Scientist: How does this 63-residue minibinder sit on its target, a DinB-like domain-containing protein from Acidobacteriota?

Target: MTEALYTNTALRAWKLVIAQLDKMFSSMNDEELLREVAPGRNRVFYLMGHLTAVHDRLLPMLGLGERLHPELDDDFVTNADRVTADRVAPEAVRRAWSEVNARLTVAMAALPPEEWLKKHNAVSDEDFAKEPLRNRLSVLQTRTTHAGFHAGQIRLALTKG

Starting design: MRRSRLDREDDEDYIAHLFLKALERGVSSLSEEDQEILLAAAERDQYYAVVFRQVLEAIRRSR

Co-folded model of the target and the binder:
Amino acid sequence: MTEALYTNTALRAWKLVIAQLDKMFSSMNDEELLREVAPGRNRVFYLMGHLTAVHDRLLPMLGLGERLHPELDDDFVTNADRVTADRVAPEAVRRAWSEVNARLTVAMAALPPEEWLKKHNAVSDEDFAKEPLRNRLSVLQTRTTHAGFHAGQIRLALTKG
Amino acid sequence: MRRSRLDREDDEDYIAHLFLKALERGVSSLSEEDQEILLAAAERDQYYAVVFRQVLEAIRRSR
């Protein structure tokens, strides 16, 4: 009972930031996605791909399944904006964003509350014994904070324009 | 068996753990390998570069 309240509280924060991002991305056409959040900074398009790829990594890390879009990492995670050519079209990134969010929404809701306090798949049993906060719930919170940072970048760019 | 440096570079939770350790105990508490992991993370993601700038600057000064 109490575990479910704590985990659902964390999931509500995640759902809120994802809904904010989804609303912002859906309000922009493909040309608007190419706008930089500030002069010389990442384009909104890059951040959409970046958040998609980073959230896709949660699937194996939280034990929720295999990656849906591992091909995005090269363009949107391991390289900075504009280092690679724009090899993935905005429509493909939007589709991936929607697919990853839909999979995570169902899978996270299905994960039992007690599993959120167990180790995630990227930490060893030995390291987890030393650092029990290296659990799935901590990963969810860190990704929520990360998504909130980028949502703030995008929101400020939109309000200025 | 030990995880490779590349495996840990993809572990966002490990990266968060290292930043917290550096904030609480200073960058000298991190191995050279772990310091390189944080620098690489900041090159890939402005979140790390901006939010943890002071840690990254301290690493650069110590090298």
């Amino acid at each position: 009972m109490t575990e479910a309240l704590y985990t659902n509280t964390a999931l509500r924060a995640w759902k809120l930031v994802i809904a904010q991002l989804d609303k912002m991305f859906s309000s922009m056409n493909d040309e608007e996605l190419l706008r930089e959040v500030a002069p010389g900074r990442n384009r909104v398009f890059y951040l959409m791909g970046h958040l998609t790829a980073v959230h896709d990594r949660l699937l194996p890390m939280l034990g929720l399944g295999e990656r849906l879009h591992p091909e995005l990492d090269d363009d949107f995670v391991t390289n900075a904006d504009r280092v690679t050519a724009d090899r993935v079209a905005p429509e493909a990134v939007r589709r991936a964003w929607s697919e990853v969010n839909a999979r995570l929404t169902v899978a996270m809701a299905a994960l039992p509350p007690e599993e959120w306090l167990k180790k995630h798949n990227a930490v060893s049993d030995e390291d987890f014994a030393k650092e029990p906060l290296r659990n799935r719930l901590s990963v969810l919170q860190t990704r929520t904070t990360h998504a909130g940072f980028h949502a703030g970048q995008i929101r400020l760019a939109l309000t200025k324009g | 068996m030990r995880r490779s440096r590349l495996d840990r570079e993809d572990d966002e939770d490990y990266i968060a753990h290292l930043f917290l350790k550096a904030l609480e105990r200073g960058v000298s508490s991190l191995s050279e390998e772990d310091q390189e992991i944080l620098l690489a993370a900041a090159e890939r993601d402005q979140y790390y570069a901006v939010v943890f700038r002071q840690v990254l600057e301290a690493i650069r000064r110590s090298r």

Colleague: All structures and outcomes here are computed, not measured. The binder's acidic residues 10 to 13 face the target's Arg57, His120 and Arg134. Binder Asp45 hydrogen-bonds to a cluster of target histidines, while its fourth helix rests against target Phe149.

Scientist: Binder Gln46 hydrogen-bonds to target Gln153. Does Gln46His improve or worsen predicted binding?

Colleague: It worsens it greatly, leaving no reliable pose. A rigid ring may fit poorly here.

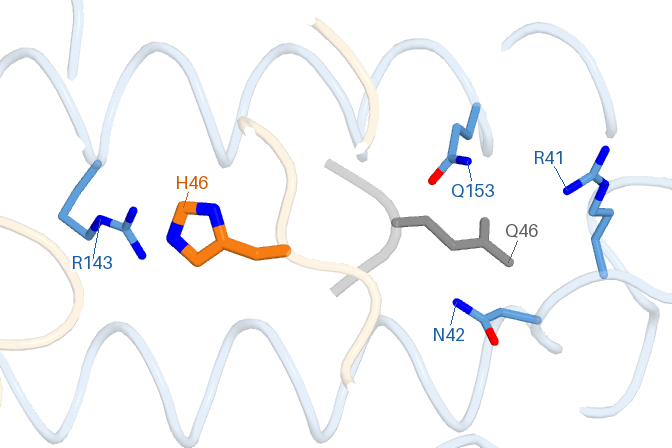
Gln46His on the earlier pose near target Arg41 and Gln153, with the old side chain gray, the new orange and target residues blue. These views use one predicted model apiece and draw its polar contacts as dashes; the text goes by what most predictions agree on, which may be fewer bonds.

Scientist: Consider Asp45His with Val51Phe. Asp45 bonds to target His50, His146 and His150, and Val51 touches target Phe149. Does predicted binding rise, fall or hold?

Colleague: It falls, and the placement becomes uncertain. Losing the carboxylate or crowding Phe149 could each be responsible.

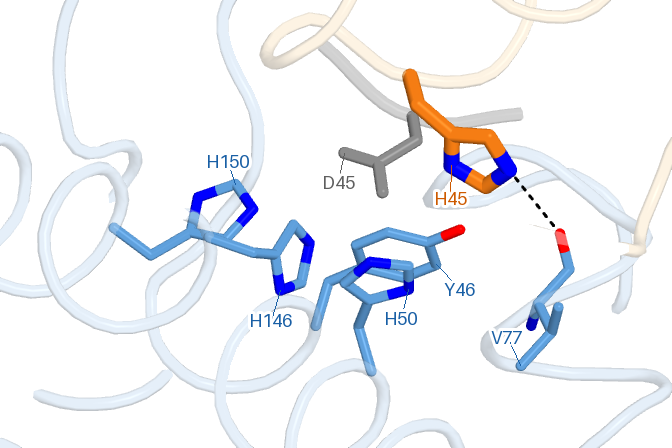
Asp45His near target His50, His146 and His150.

Scientist: Asp10 forms a salt bridge with target Arg57, and Gln46 still bonds to target Gln153. Do Asp10Phe and Gln46Asp improve complementarity?

Colleague: Yes, predicted binding improves, making this variant the incumbent. Phe10 lies against target Thr78 and bonds to Arg57 through its backbone. Asp46 keeps the Gln153 bond and pairs with target Arg41. Either the nonpolar contact or the charge pair could explain the gain.

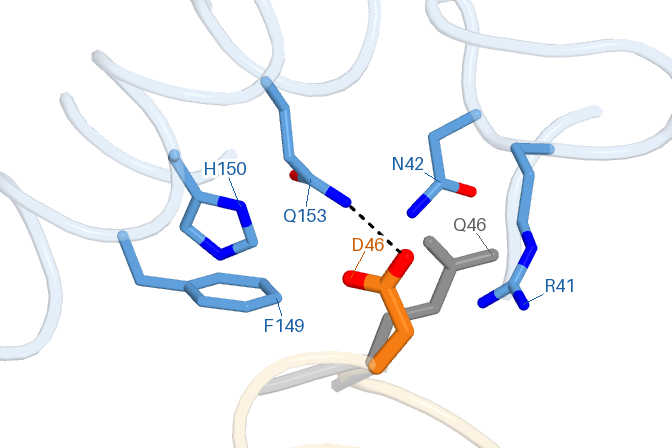
Gln46Asp near target Arg41, Asn42 and Gln153.

Scientist: Tyr14 now only grazes target Arg134, while Tyr47 rests on target Thr145, His146 and Phe149. Are Tyr14Gln and Tyr47Leu predicted to help or hurt?

Colleague: They hurt badly. Gln14 still grazes Arg134, but Leu47 misses Thr145. That surface may need a broad ring, though either replacement could contribute.

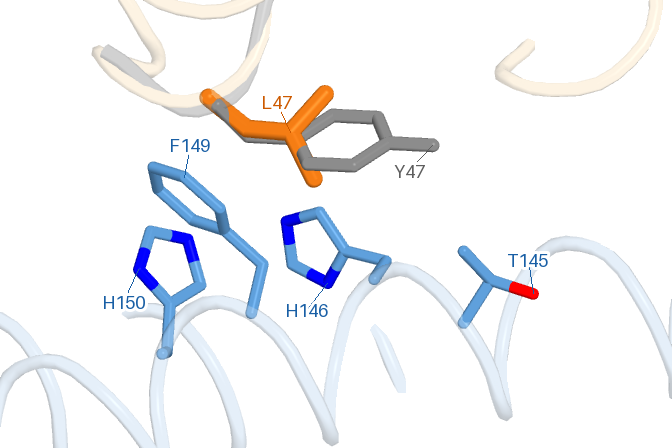
Tyr47Leu near target Thr145, His146 and Phe149.

Scientist: Arg3 bonds to the backbone of target Ala122 and sits near the similarly charged target Arg134. Does Arg3Asp raise, lower or preserve predicted binding?

Colleague: It roughly preserves it, so the incumbent stays. Asp3 makes no lasting contact. Perhaps relieving the repulsion offsets the lost bond.

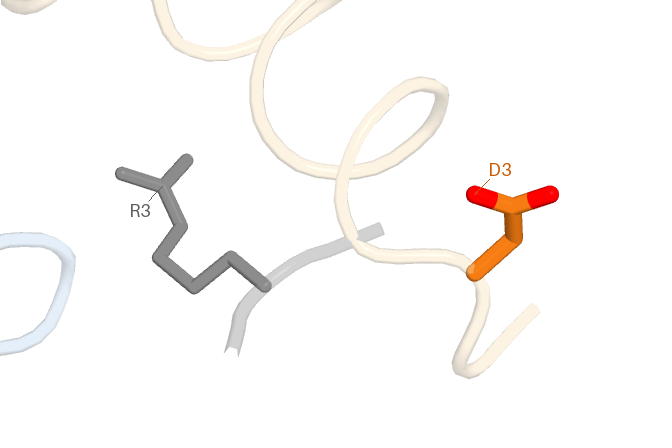
Arg3Asp, with the old binder laid onto the new pose and no target residue close enough to draw.

Scientist: Phe10 touches target Arg57 and Thr78. Asp13 bonds to target His120, pairs with Arg134 and contacts Val139. Do Phe10Leu and Asp13Thr improve the fit?

Colleague: No, predicted binding worsens sharply, without a dependable pose. Threonine cannot form the salt bridge, a plausible cause, though leucine may share the blame.

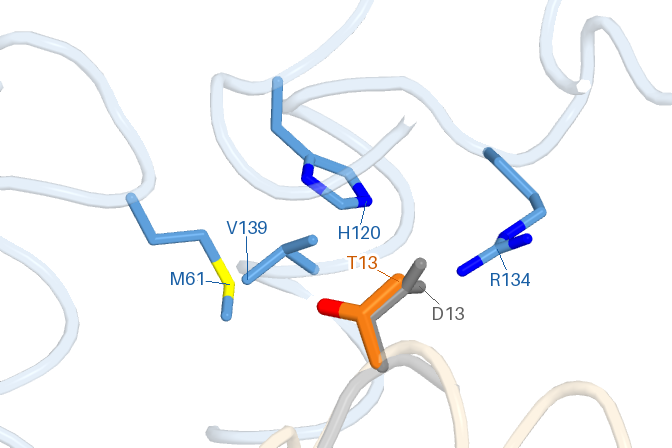
Asp13Thr on the earlier pose near target His120, Arg134 and Val139.

Scientist: With those same Asp13 contacts at stake, does Asp13Glu improve or worsen predicted binding?

Colleague: Neither; it looks neutral and is not kept. Glu13 retains those partners and reaches target Met61. The site apparently accepts either length of acid.

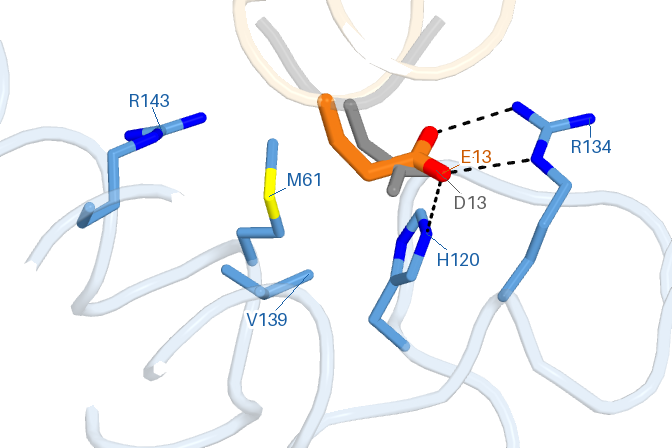
Asp13Glu near target Met61, His120, Arg134 and Val139.

Scientist: Consider Arg44Gln with Tyr47Arg. Arg44 leans on target Thr78, and Tyr47 covers target Thr145, His146 and Phe149. Which way does predicted binding go?

Colleague: Far down, with no trustworthy placement. A flexible, charged arginine probably substitutes poorly for the ring, but the two effects cannot be separated.

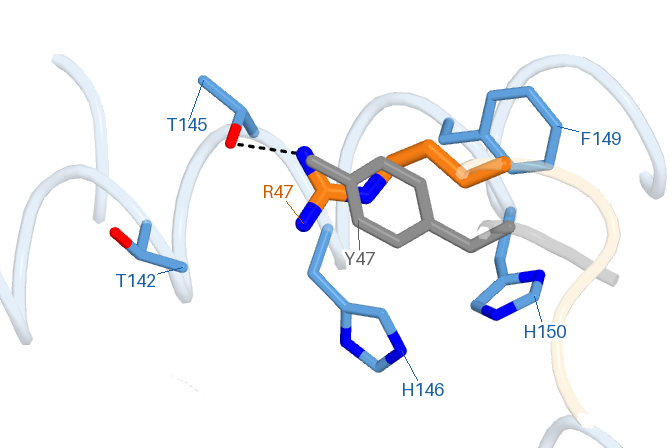
Tyr47Arg near target Thr145, His146 and Phe149.

Scientist: Does Phe10Met improve on phenylalanine's contacts with target Arg57 and Thr78?

Colleague: No, predicted binding is about unchanged, so phenylalanine stays. Met10 keeps the backbone bond and lies along target Arg57, Val77 and Thr78. A ring seems unnecessary here.

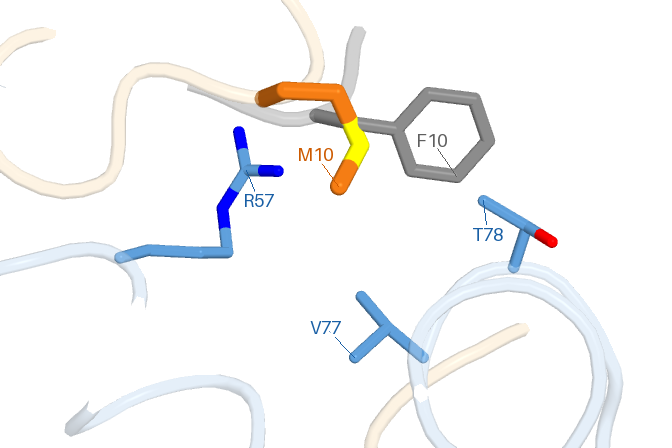
Phe10Met near target Arg57, Val77 and Thr78.

Scientist: Back to Asp13, which bridges target His120 and Arg134. Is Asp13Phe predicted to strengthen or weaken binding?

Colleague: It weakens it. Phe13 touches target Met61, His120, Arg134, Ser138 and Val139, but loses the hydrogen bond and salt bridge. Extra packing apparently cannot replace them.

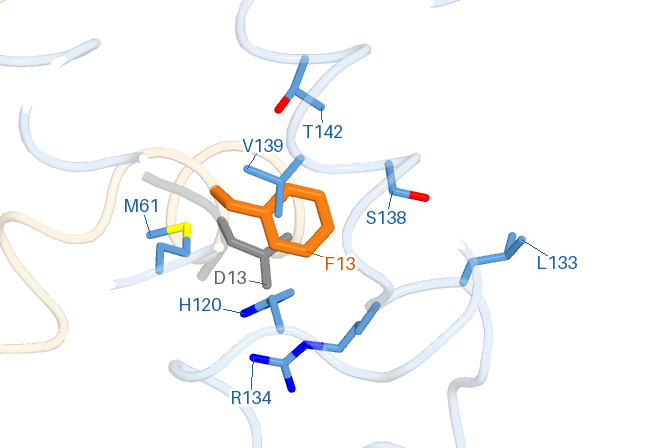
Asp13Phe near target Met61, His120, Arg134, Ser138 and Val139.

Scientist: Consider Arg3Gln with Glu12Pro. Arg3 bonds to target Ala122 near Arg134, while Glu12 pairs with target Arg57 and touches Arg143. Do they raise, lower or preserve predicted binding?

Colleague: They raise it, and both enter the incumbent. Gln3 keeps the Ala122 bond without the repulsion. Pro12 gives up the salt bridge and nestles against target Met61 and Arg143, while binder Asp11 regains a pairing with Arg134. Proline may also steady the start of the second helix, but neither replacement can be credited alone.

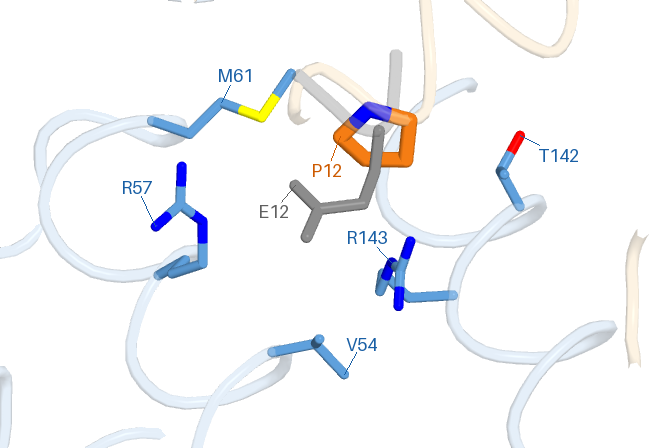
Glu12Pro near target Arg57, Met61 and Arg143.

Scientist: Asp11 pairs with target Arg134, and Asp45 holds the three target histidines. Do Asp11Gly and Asp45His improve complementarity?

Colleague: No, predicted binding is much worse, and the binder shifts. Gly11 has no stable contact, and His45 merely brushes target His50 and Val77. Both variants containing His45 suffer, suggesting that the carboxylate matters, though each carries another replacement.

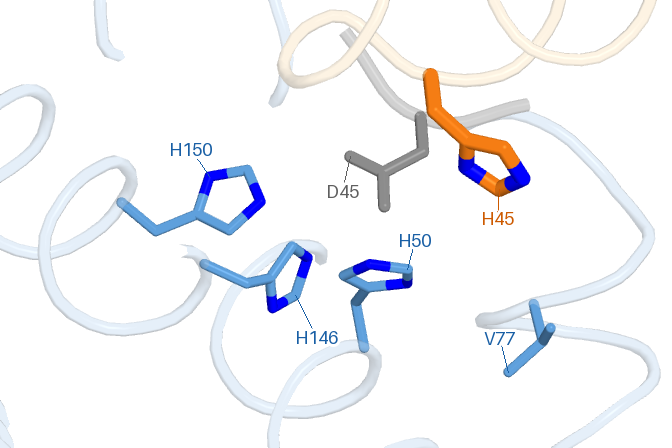
Asp45His near target His50, Val77, His146 and His150.

Scientist: Tyr47 sits on target Thr145, His146 and Phe149. Does Tyr47Phe improve or worsen predicted binding?

Colleague: It worsens it, although Phe47 touches the same residues. The hydroxyl seems to matter, for reasons the contacts do not reveal.

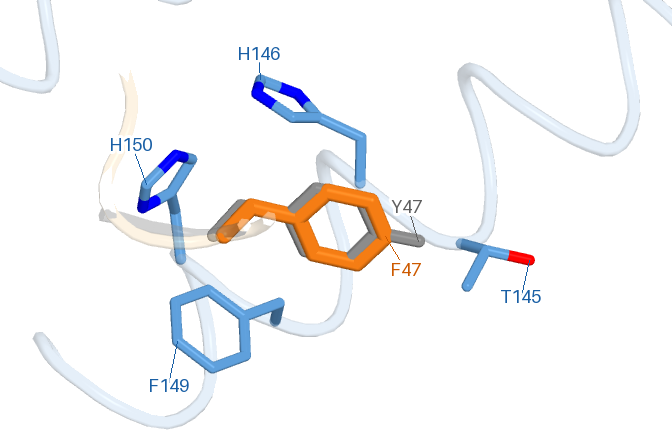
Tyr47Phe near target Thr145, His146 and Phe149.

Scientist: Consider Phe10Trp with Asp46Glu. Phe10 now covers target Val77 and Thr78, while Asp46 engages target Arg41 and Gln153. Does predicted binding rise, fall or hold?

Colleague: It holds about level, so neither is kept. Trp10 adds contact with target Arg57 and Glu46 bonds to target Asn42 as well, but binder Arg44 leaves Thr78. Both sites seem to tolerate larger residues of similar chemistry.

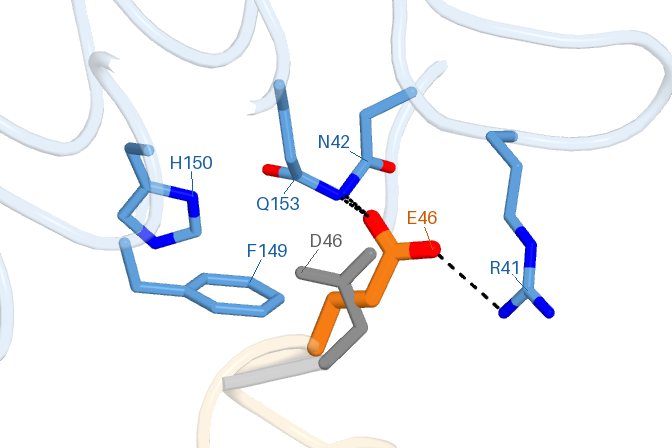
Asp46Glu near target Arg41, Asn42 and Gln153.

Scientist: Asp11 has its salt bridge to target Arg134. Does Asp11Asn improve the fit?

Colleague: Yes, predicted binding improves, and the replacement carries forward. Asn11 bonds to the backbone of target Ala122 instead, and binder His17 settles against Arg134. An amide can donate a hydrogen bond where a carboxylate cannot, which may suit this target loop.

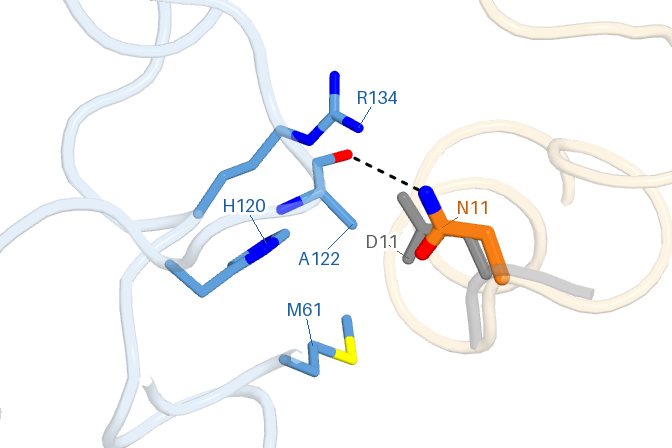
Asp11Asn near target His120, Ala122 and Arg134.

Scientist: Tyr14 skims target Arg134, and Tyr48 by now has no persistent target contact. Are Tyr14Phe and Tyr48Phe predicted to help or hurt?

Colleague: They hurt. Neither position changes its contacts, though binder Gln3 loses its bond to target Ala122. The local contacts leave the decline unexplained.

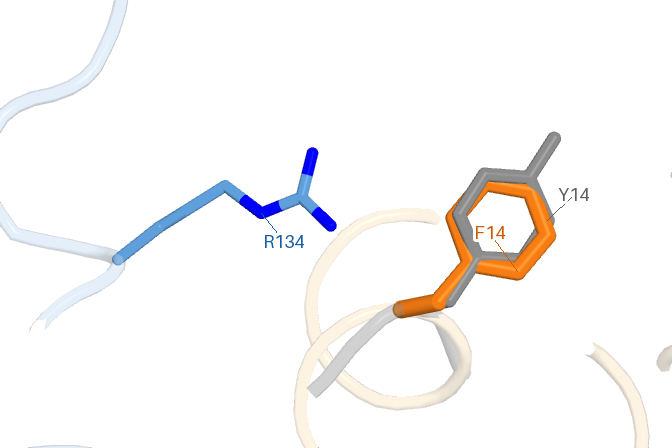
Tyr14Phe near target Arg134.

Scientist: Which design comes out best?

Colleague: The one carrying Arg3Gln, Asp10Phe, Asp11Asn, Glu12Pro and Gln46Asp. Its modelled interface is confident, and it is predicted to bind far better than the starting design.

Final design: MRQSRLDREFNPDYIAHLFLKALERGVSSLSEEDQEILLAAAERDDYYAVVFRQVLEAIRRSR

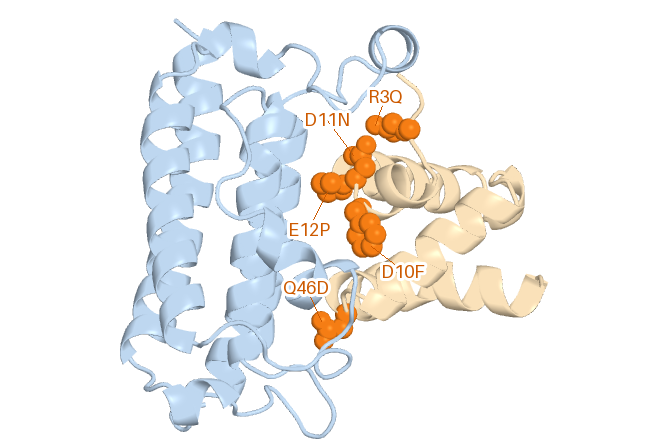
The final complex, with the target pale blue, the binder pale orange and side chains that differ from the start as orange spheres.

Scientist: So what does this target want from a binder?

Colleague: The predictions favor an acid at binder position 13 for target His120 and Arg134, and probably aspartate at 45 for the histidine cluster. They favor tyrosine at 47 over target Thr145, His146 and Phe149, with Val50 and Val51 alongside.

Asparagine at 11 suits the target's Ala122 backbone. With less certainty, because they arrive in pairs, the predictions also favor glutamine at 3 for that same backbone, a sizeable nonpolar residue at 10 against target Val77 and Thr78, proline at 12 against Met61 and Arg143, and an acid at 46 near Gln153.

They argue against histidine at 46 and probably 45, losing the acid at 13, replacing Tyr47, and removing the hydroxyls of Tyr14 and Tyr48 together.